Scientist: The target is a lipoyl-binding domain-containing protein from an Alphaproteobacteria bacterium: MVLTHGAARLALTVLPARFEPMLDHMPVAAEGAGADEITAPMPGQITRILVEVGDEVVEGQDVAIIEAMKMENVLSAEARGTVREVAVKIGDNLNVDDLILALDLAEDG

The starting nanobody, numbered sequentially along its chain, is: DVQLQASGGGSVQAGGSLRLSCVASQNVDNFNTLGWYRQVPGSQRERVALIYRDYKLYAGSVEGRFTISRDNAKNSIYLQMNNLKPEDSAVYYCRAQDSGIYWGQGTQVTVSS

Backbone model:
């Protein structure tokens, strides 16, 4: 984004947040909203939680295991971040889209 | 820096057994989760087994045939593979994770009919 005086125009393509006439205001797409939550992809029971609140995780890291149809399914983090909330405990029965974990996503470096 | 070295692959007839080993450059107790993955050329790596503390999990296709274990004194994890099938042929990788993910170099397993 490019901001200029008179026309207030900014080009925000690659620059870290140094572009605002004020401070750190940059347009940011909310593309990661779904990536900040790990939810149940099917009905099932939580059999293992592999992380704790405060743990850092990376994309692809295994974070929880849910049993469905007598098979265990490993759920993985979709983005880098820090575990903010563990919303379930071992043994909980979940429906599709029930929240399991929430992350505070890592910002762009 | 974490280094993992997998070994123990080879060729075997269907129904046979192999044991894979993976030696870490650090104490394996330092990792949150340890595991074995496999990959056929042109496909994504798939998880075969993991171990988290005393908990072990296996892919459905290998459950009952494969056993993951570890030996903290030798900084090693193992995959015992019994009753091997041709579809188990792949390059096998060990993996360790904590606040990062680390991969070993692969070891080839080939199961002939």
């Amino acid at each position: 984004m490019v901001l200029t005086h008179g026309a207030a125009r900014l080009a925000l393509t690659v620059l870290p947040a140094r572009f605002e006439p004020m401070l750190d205001h940059m347009p940011v797409a909310a593309e990661g909203a779904g990536a900040d939550e790990i939810t149940a992809p099917m009905p099932g029971q939580i059999t293992r939680i592999l992380v704790e609140v405060g743990d850092e995780v990376v994309e692809g890291q295994d974070v929880a295991i849910i049993e469905a149809m007598k098979m265990e399914n490993v759920l993985s983090a979709e983005a880098r971040g820090t575990v903010r909330e563990v919303a379930v405990k071992i043994g909980d029965n979940l429906n599709v889209d029930d929240l399991i974990l929430a992350l505070d996503l890592a910002e762009d470096g | 820096d974490v280094q993992l070295q997998a070994s123990g692959g080879g060729s075997v007839q269907a129904g046979g057994s192999l044991r894979l080993s993976c030696v870490a450059s650090q104490n394996v107790d330092n990792f949150n989760t340890l595991g074995w993955y496999r990959q056929v050329p042109g496909s994504q790596r798939e998880r075969v087994a993991l171990i988290y503390r005393d908990y072990k999990l296996y892919a459905g296709s290998v459950e009952g045939r494969f056993t993951i274990s570890r030996d903290n004194a030798k900084n090693s994890i193992y995959l015992q593979m019994n009753n091997l099938k041709p579809e188990d042929s792949a390059v096998y990788y060990c993996r360790a994770q904590d606040s990062g993910i680390y991969w070993g170099q692969g070891t080839q397993v080939t199961v002939s009919s």

Every structure and outcome here is computed, and none is measured.

What does the binder edit D98Y do?

Colleague: D98 lies in CDR3, and its partners are unknown because the starting design has no reliable placement on the target. With tyrosine, predicted binding is essentially unchanged. The placement stays uncertain, so trading a carboxylate for an aromatic ring reveals little. The starting design remains the template, the best design so far and the one we edit.

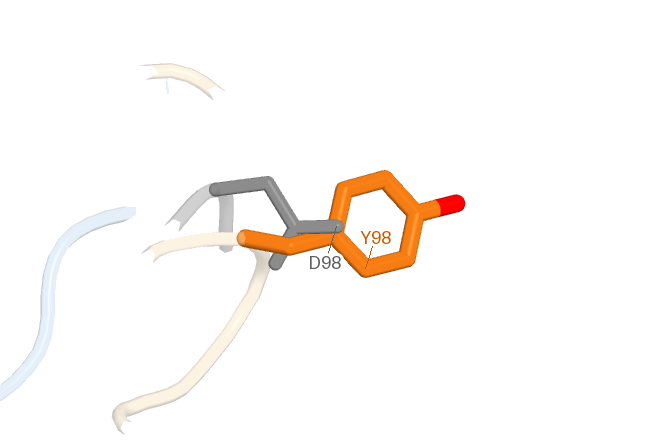
Binder edit D98Y, with the old side chain gray and the new one orange; target residues, otherwise blue, are too distant to be drawn. Throughout, dashed lines are the polar contacts of just the one model drawn; the text counts only contacts that most of the models share.

Scientist: How about Q97E, next door?

Colleague: Q97 likewise has no contacts we can assign. This edit is predicted to improve binding, and the variant becomes the template. E97 rests against target Q61 and D62 and hydrogen-bonds to the D62 backbone. That bond may help anchor CDR3, apparently outweighing the cost of bringing two negative side chains close together.

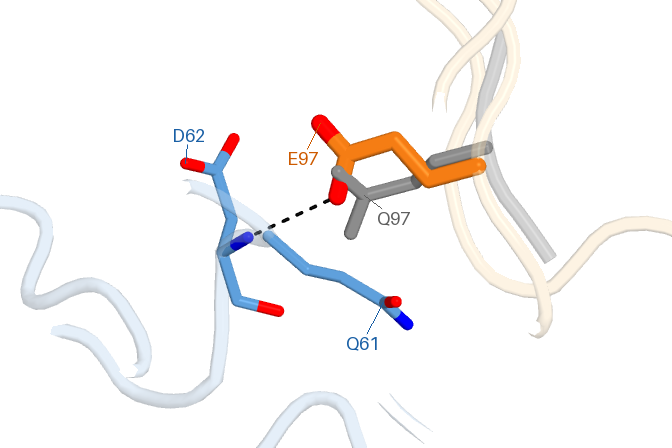
Binder edit Q97E beside target Q61 and D62.

Scientist: What happens with S99G, also in CDR3?

Colleague: The serine lies against target E56. On changing it to glycine, the modelled interface improves greatly, so G99 joins the template. Its backbone hydrogen-bonds to the E56 backbone and to target Q61, while binder D98 gives up its own backbone bond to Q61. Having no side chain probably lets the loop bend and approach closely enough for the main chains to pair.

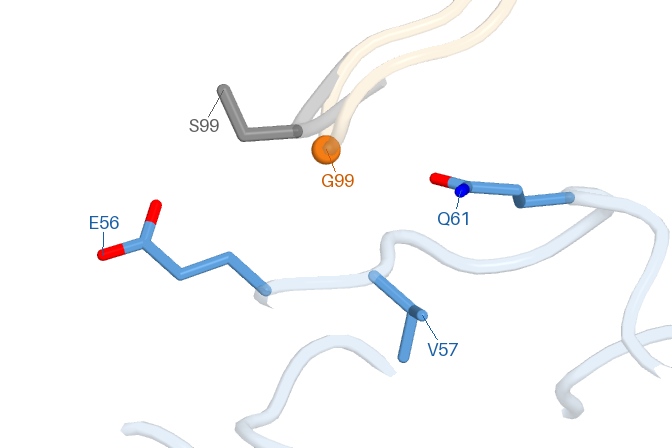
Binder edit S99G with target E56, V57 and Q61.

Scientist: And a tyrosine at that position, G99Y?

Colleague: The glycine holds target E56 and Q61 through its backbone. Tyrosine is predicted to destabilize the complex severely, and the binder can no longer be placed reliably. A bulky ring probably leaves no room for that close approach. The template keeps G99.

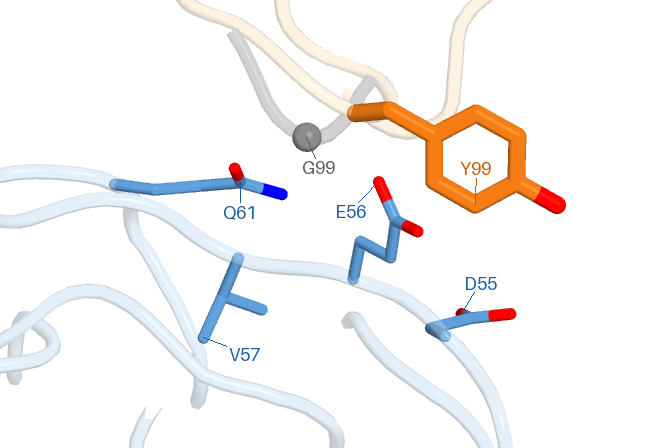
Binder edit G99Y laid onto the template's pose, with target D55, E56, V57 and Q61.

Scientist: Over in CDR2, what does Y52F do?

Colleague: Binder Y52 sits against target R48, I49 and L50. Although only a hydroxyl is removed, the predicted effect is strongly negative. F52 retains just the L50 contact, and binder G99 loses its backbone bond to target E56. The hydroxyl may help orient the ring, with consequences for the fit as far away as CDR3. The edit is dropped.

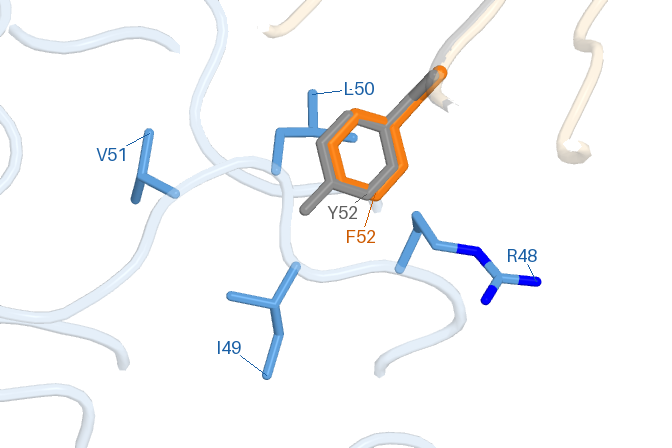
Binder edit Y52F near target R48, I49, L50 and V51.

Scientist: Suppose the glutamine returns, with E97Q?

Colleague: E97 touches target Q61 and D62 and bonds to the D62 backbone, close to that residue's negative charge. Reverting it is predicted to impair binding sharply. Q97 keeps the packing and the bond. Elsewhere, binder Y37 gains a hydrogen bond to target D62, and binder N32 loses one to target D55. The binder may have shifted, but these contacts don't readily explain so large a loss. E97 stays.

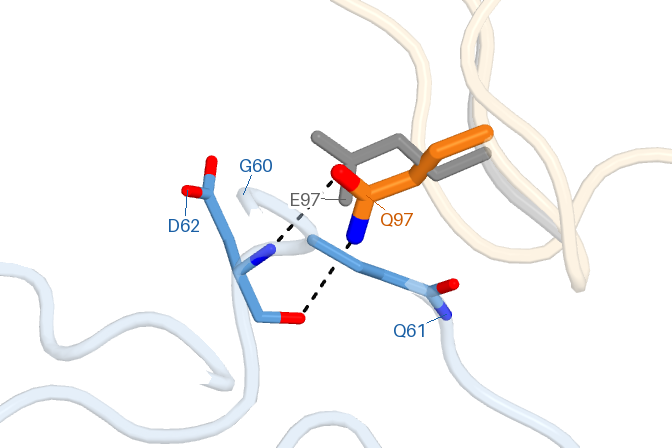
Binder edit E97Q with target G60, Q61 and D62.

Scientist: What about I101Y, further along CDR3?

Colleague: The isoleucine nestles against target V58, G60 and Q61. With tyrosine, the modelled interface deteriorates badly, and no dependable arrangement emerges. This loop surface seems to suit a compact, branched hydrophobic group better than a long ring with a polar tip. The template retains I101.

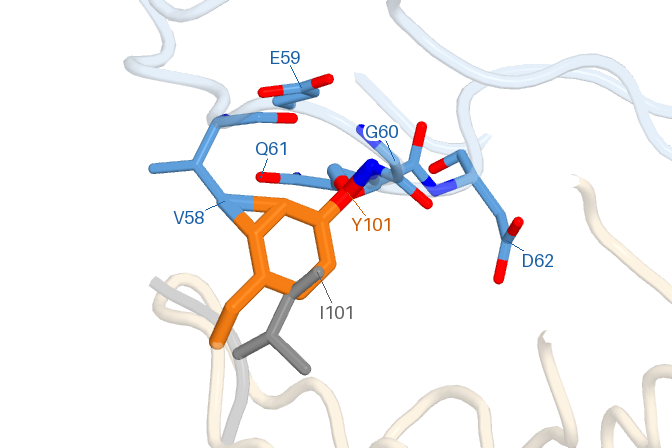
Binder edit I101Y alongside the target loop from V58 to D62.

Scientist: How do Y55H and R95N fare together?

Colleague: Y55 in CDR2 leans on target R48 and I65, while R95 in CDR3 hydrogen-bonds to the backbone of target G60. The pair is predicted to destabilize the complex greatly, leaving its geometry uncertain. Histidine offers less packing surface and asparagine has less reach, but this variant can't separate their effects. Neither is kept.

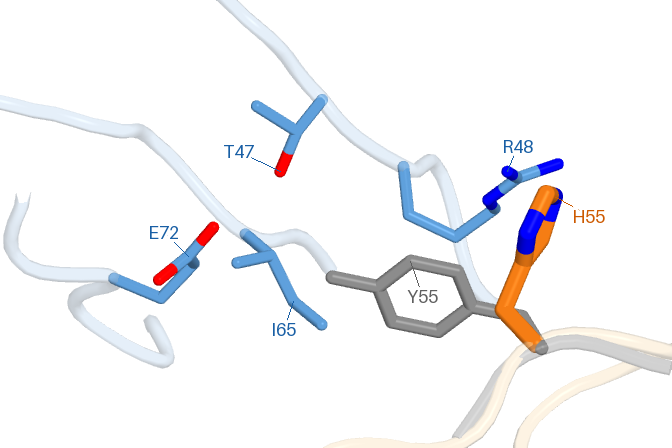
Binder edit Y55H laid onto the template's pose, with target T47, R48, I65 and E72.

Scientist: And Y52L combined with I101Y?

Colleague: Binder Y52 covers target R48, I49 and L50, and I101 meets target V58, G60 and Q61. The predicted effect is heavily negative, with no trustworthy contacts to inspect. I101Y was already damaging alone in the predictions, so we learn little about leucine at 52. The template stands.

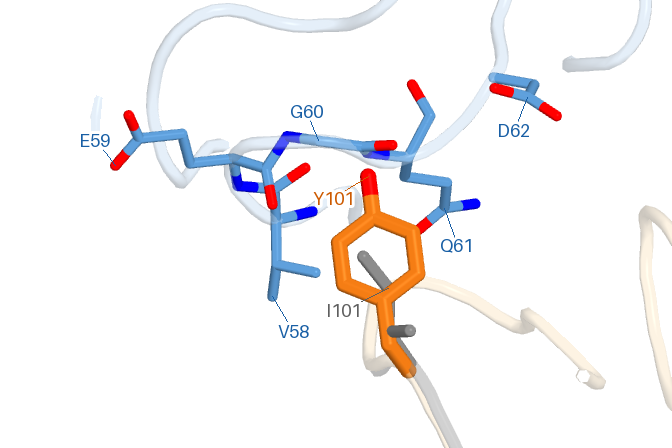
Binder edit I101Y from the paired variant, laid onto the template's pose beside target V58 through D62.

Scientist: What if binder position 52 takes a positive charge, with Y52R?

Colleague: That replaces the ring lying along target R48, I49 and L50. Arginine is predicted to impair binding severely, and the nanobody has no clear position on the target. A flexible chain probably replaces the flat ring poorly, and its charge could be repelled by target R48. The variant is set aside.

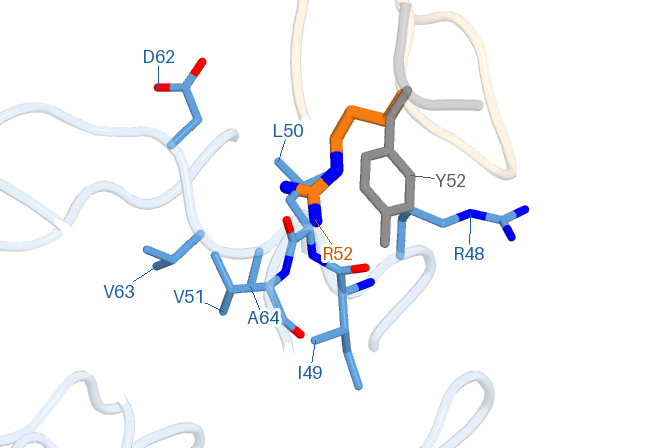
Binder edit Y52R laid onto the template's pose, with target R48 through V51 and D62 through A64.

Scientist: What comes of pairing R53K with G99P?

Colleague: R53 in CDR2 forms a salt bridge with target E52, and G99 makes backbone bonds to target E56 and Q61. The modelled interface deteriorates drastically, and the new contacts can't be assigned. Proline restricts the backbone and lacks an amide hydrogen, which could disrupt main-chain pairing. Lysine keeps the charge but changes the reach and shape of the side chain, so either edit may contribute. Both are discarded.

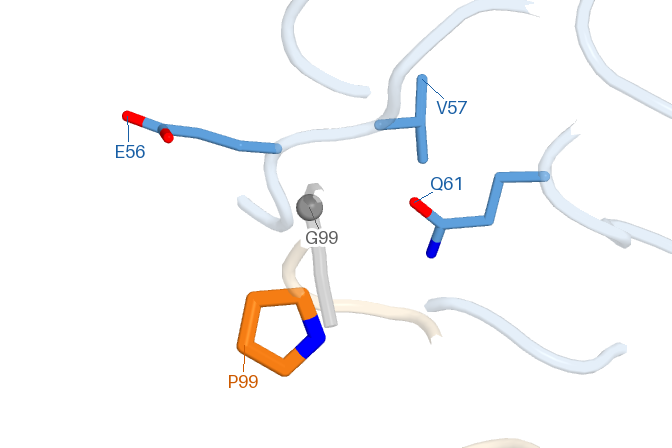
Binder edit G99P laid onto the template's pose, near target E56, V57 and Q61.

Scientist: How about T33S with Y52Q?

Colleague: T33 in CDR1 only grazes target L50 and D62, whereas Y52 rests on target R48, I49 and L50. Together the edits are predicted to destabilize the complex substantially, and no convincing placement remains. Losing the aromatic surface is a plausible cause, though the missing threonine methyl could matter too. The template is unchanged.

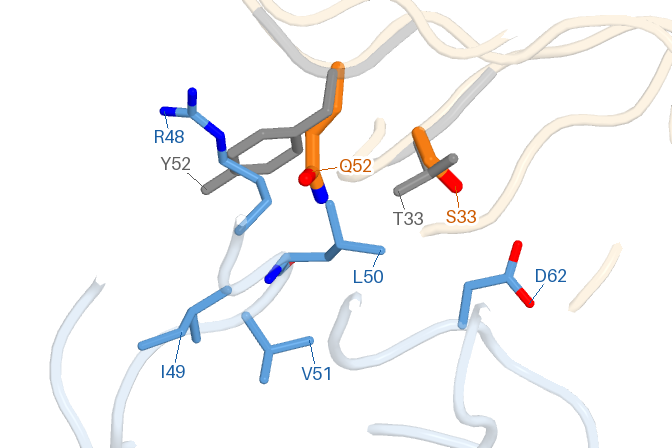
Binder edits Y52Q and T33S laid onto the template's pose, with target R48 through V51 and D62.

Scientist: And Y52H together with D98G?

Colleague: Y52 has those same partners, target R48, I49 and L50, while D98 just brushes target E56 and Q61. The predicted effect is positive, and this variant becomes the template. H52 contacts R48 and L50 but not I49, G98 still makes only glancing contact, and binder G99 loses its bond to Q61. Those contacts don't explain the gain. Histidine preserves a ring with a polar group, and glycine may relax the loop or remove an unfavorable charge near target E56, but neither edit can take the credit alone.

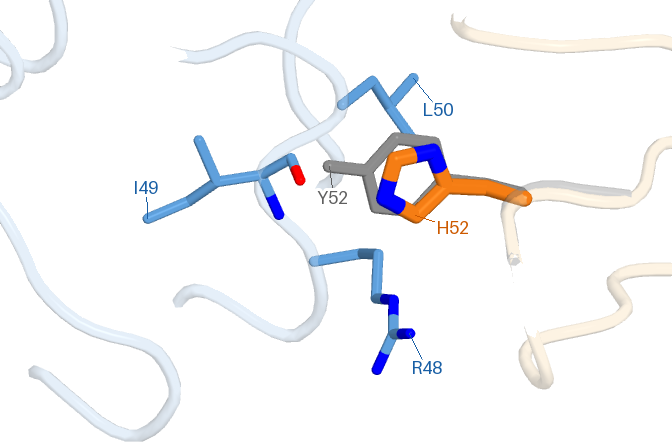
Binder edit Y52H, with the old binder laid onto the new pose beside target R48, I49 and L50.

Scientist: From there, what does H52V do?

Colleague: The histidine lies against target R48 and L50. Valine is predicted to impair binding greatly, leaving the orientation of the binder unresolved. A short, branched side chain probably can't span that surface, consistent with a preference for a flat ring bearing a polar group. H52 stays.

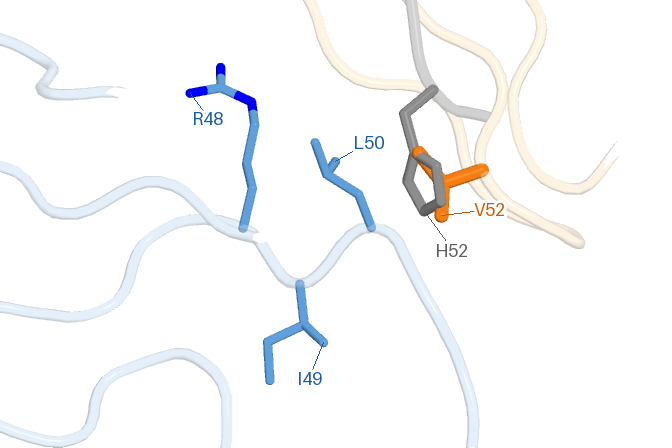
Binder edit H52V near target R48, I49 and L50.

Scientist: What about another glycine in CDR3, E97G?

Colleague: E97 supplies packing against target Q61 and D62, plus the hydrogen bond to the D62 backbone. Without its side chain, the modelled interface deteriorates sharply, and there is no reliable fit to examine. The edit likely removes an anchor, and three consecutive glycines may leave the loop too flexible. The template keeps its glutamate.

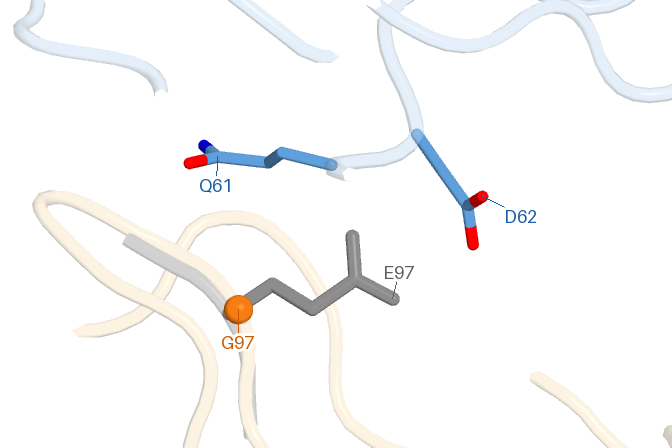
Binder edit E97G beside target Q61 and D62.

Scientist: Back in CDR2, how does Y55L fare?

Colleague: The tyrosine contacts target R48 and I65. Leucine has a strongly negative predicted effect, and where the binder sits becomes uncertain. Hydrophobicity alone seems insufficient: a broad ring may be needed to lie against the arginine while also reaching the isoleucine. Y55 is retained.

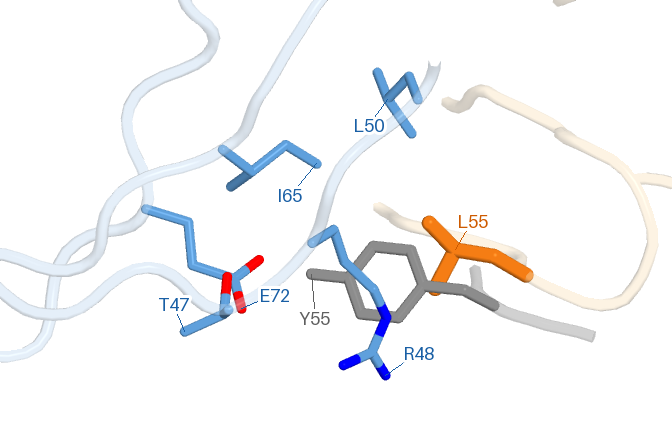
Binder edit Y55L with target T47, R48, L50, I65 and E72.

Scientist: And Y55H on its own?

Colleague: Again the starting point is a tyrosine spanning target R48 and I65. Histidine is predicted to destabilize the complex greatly. H55 still touches R48 but loses I65, and binder H52 also loses its contact with R48. The smaller ring probably can't bridge the patch or support the neighboring packing, so the template keeps Y55.

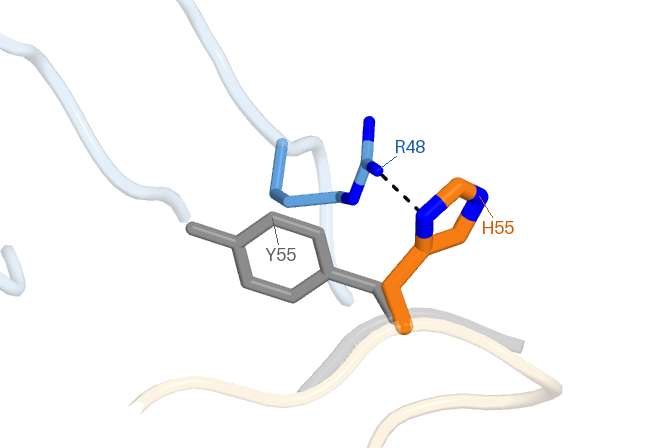
Binder edit Y55H, with the old binder laid onto the new pose beside target R48.

Scientist: Which design comes out best overall?

Colleague: The template carrying Y52H, Q97E, D98G and S99G. Together these edits are predicted to improve binding greatly over the start, and the interface is modelled with confidence. Its sequence is: DVQLQASGGGSVQAGGSLRLSCVASQNVDNFNTLGWYRQVPGSQRERVALIHRDYKLYAGSVEGRFTISRDNAKNSIYLQMNNLKPEDSAVYYCRAEGGGIYWGQGTQVTVSS

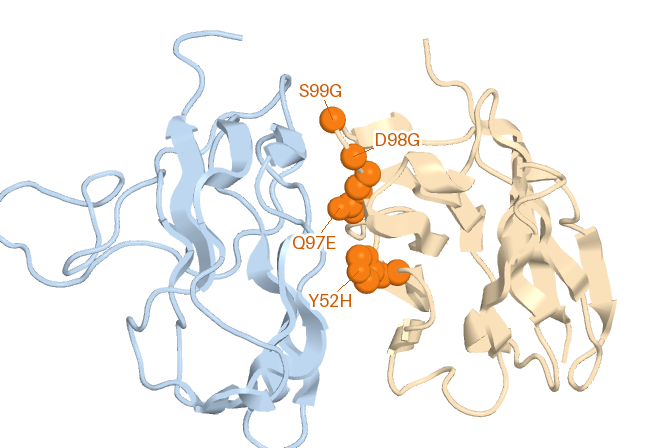
The whole final complex, with the target pale blue, the binder pale orange and the side chains that differ from the start as orange spheres.

Scientist: So what does this target want from a binder?

Colleague: In CDR2, the predictions favor rings around target R48. Binder position 55 prefers tyrosine, which also reaches target I65. Position 52 suits a ring with a polar group, histidine or tyrosine, against target R48 and L50, although histidine appears only alongside G98.

In CDR3, they favor a close fit to the target stretch from E56 to D62: glutamate at 97 bonding to the D62 backbone despite the nearby like charge, glycine at 99 pairing with the E56 backbone, and isoleucine at 101 against V58, G60 and Q61.

Around these, the model places salt bridges from binder R47, R53 and D54 to target D62, E52 and R48, respectively. Binder N32 hydrogen-bonds to target L50 and D55, binder R95 bonds to target G60, and binder L50 and L57 rest on target I65 and E72. None of these binder residues is edited alone, so their individual importance is uncertain.

The predictions argue against tyrosine at binder positions 99 and 101, leucine or histidine at 55, glutamine or glycine at 97, and phenylalanine, valine or arginine at 52. Even substitutions that look conservative can be costly in the model at these positions.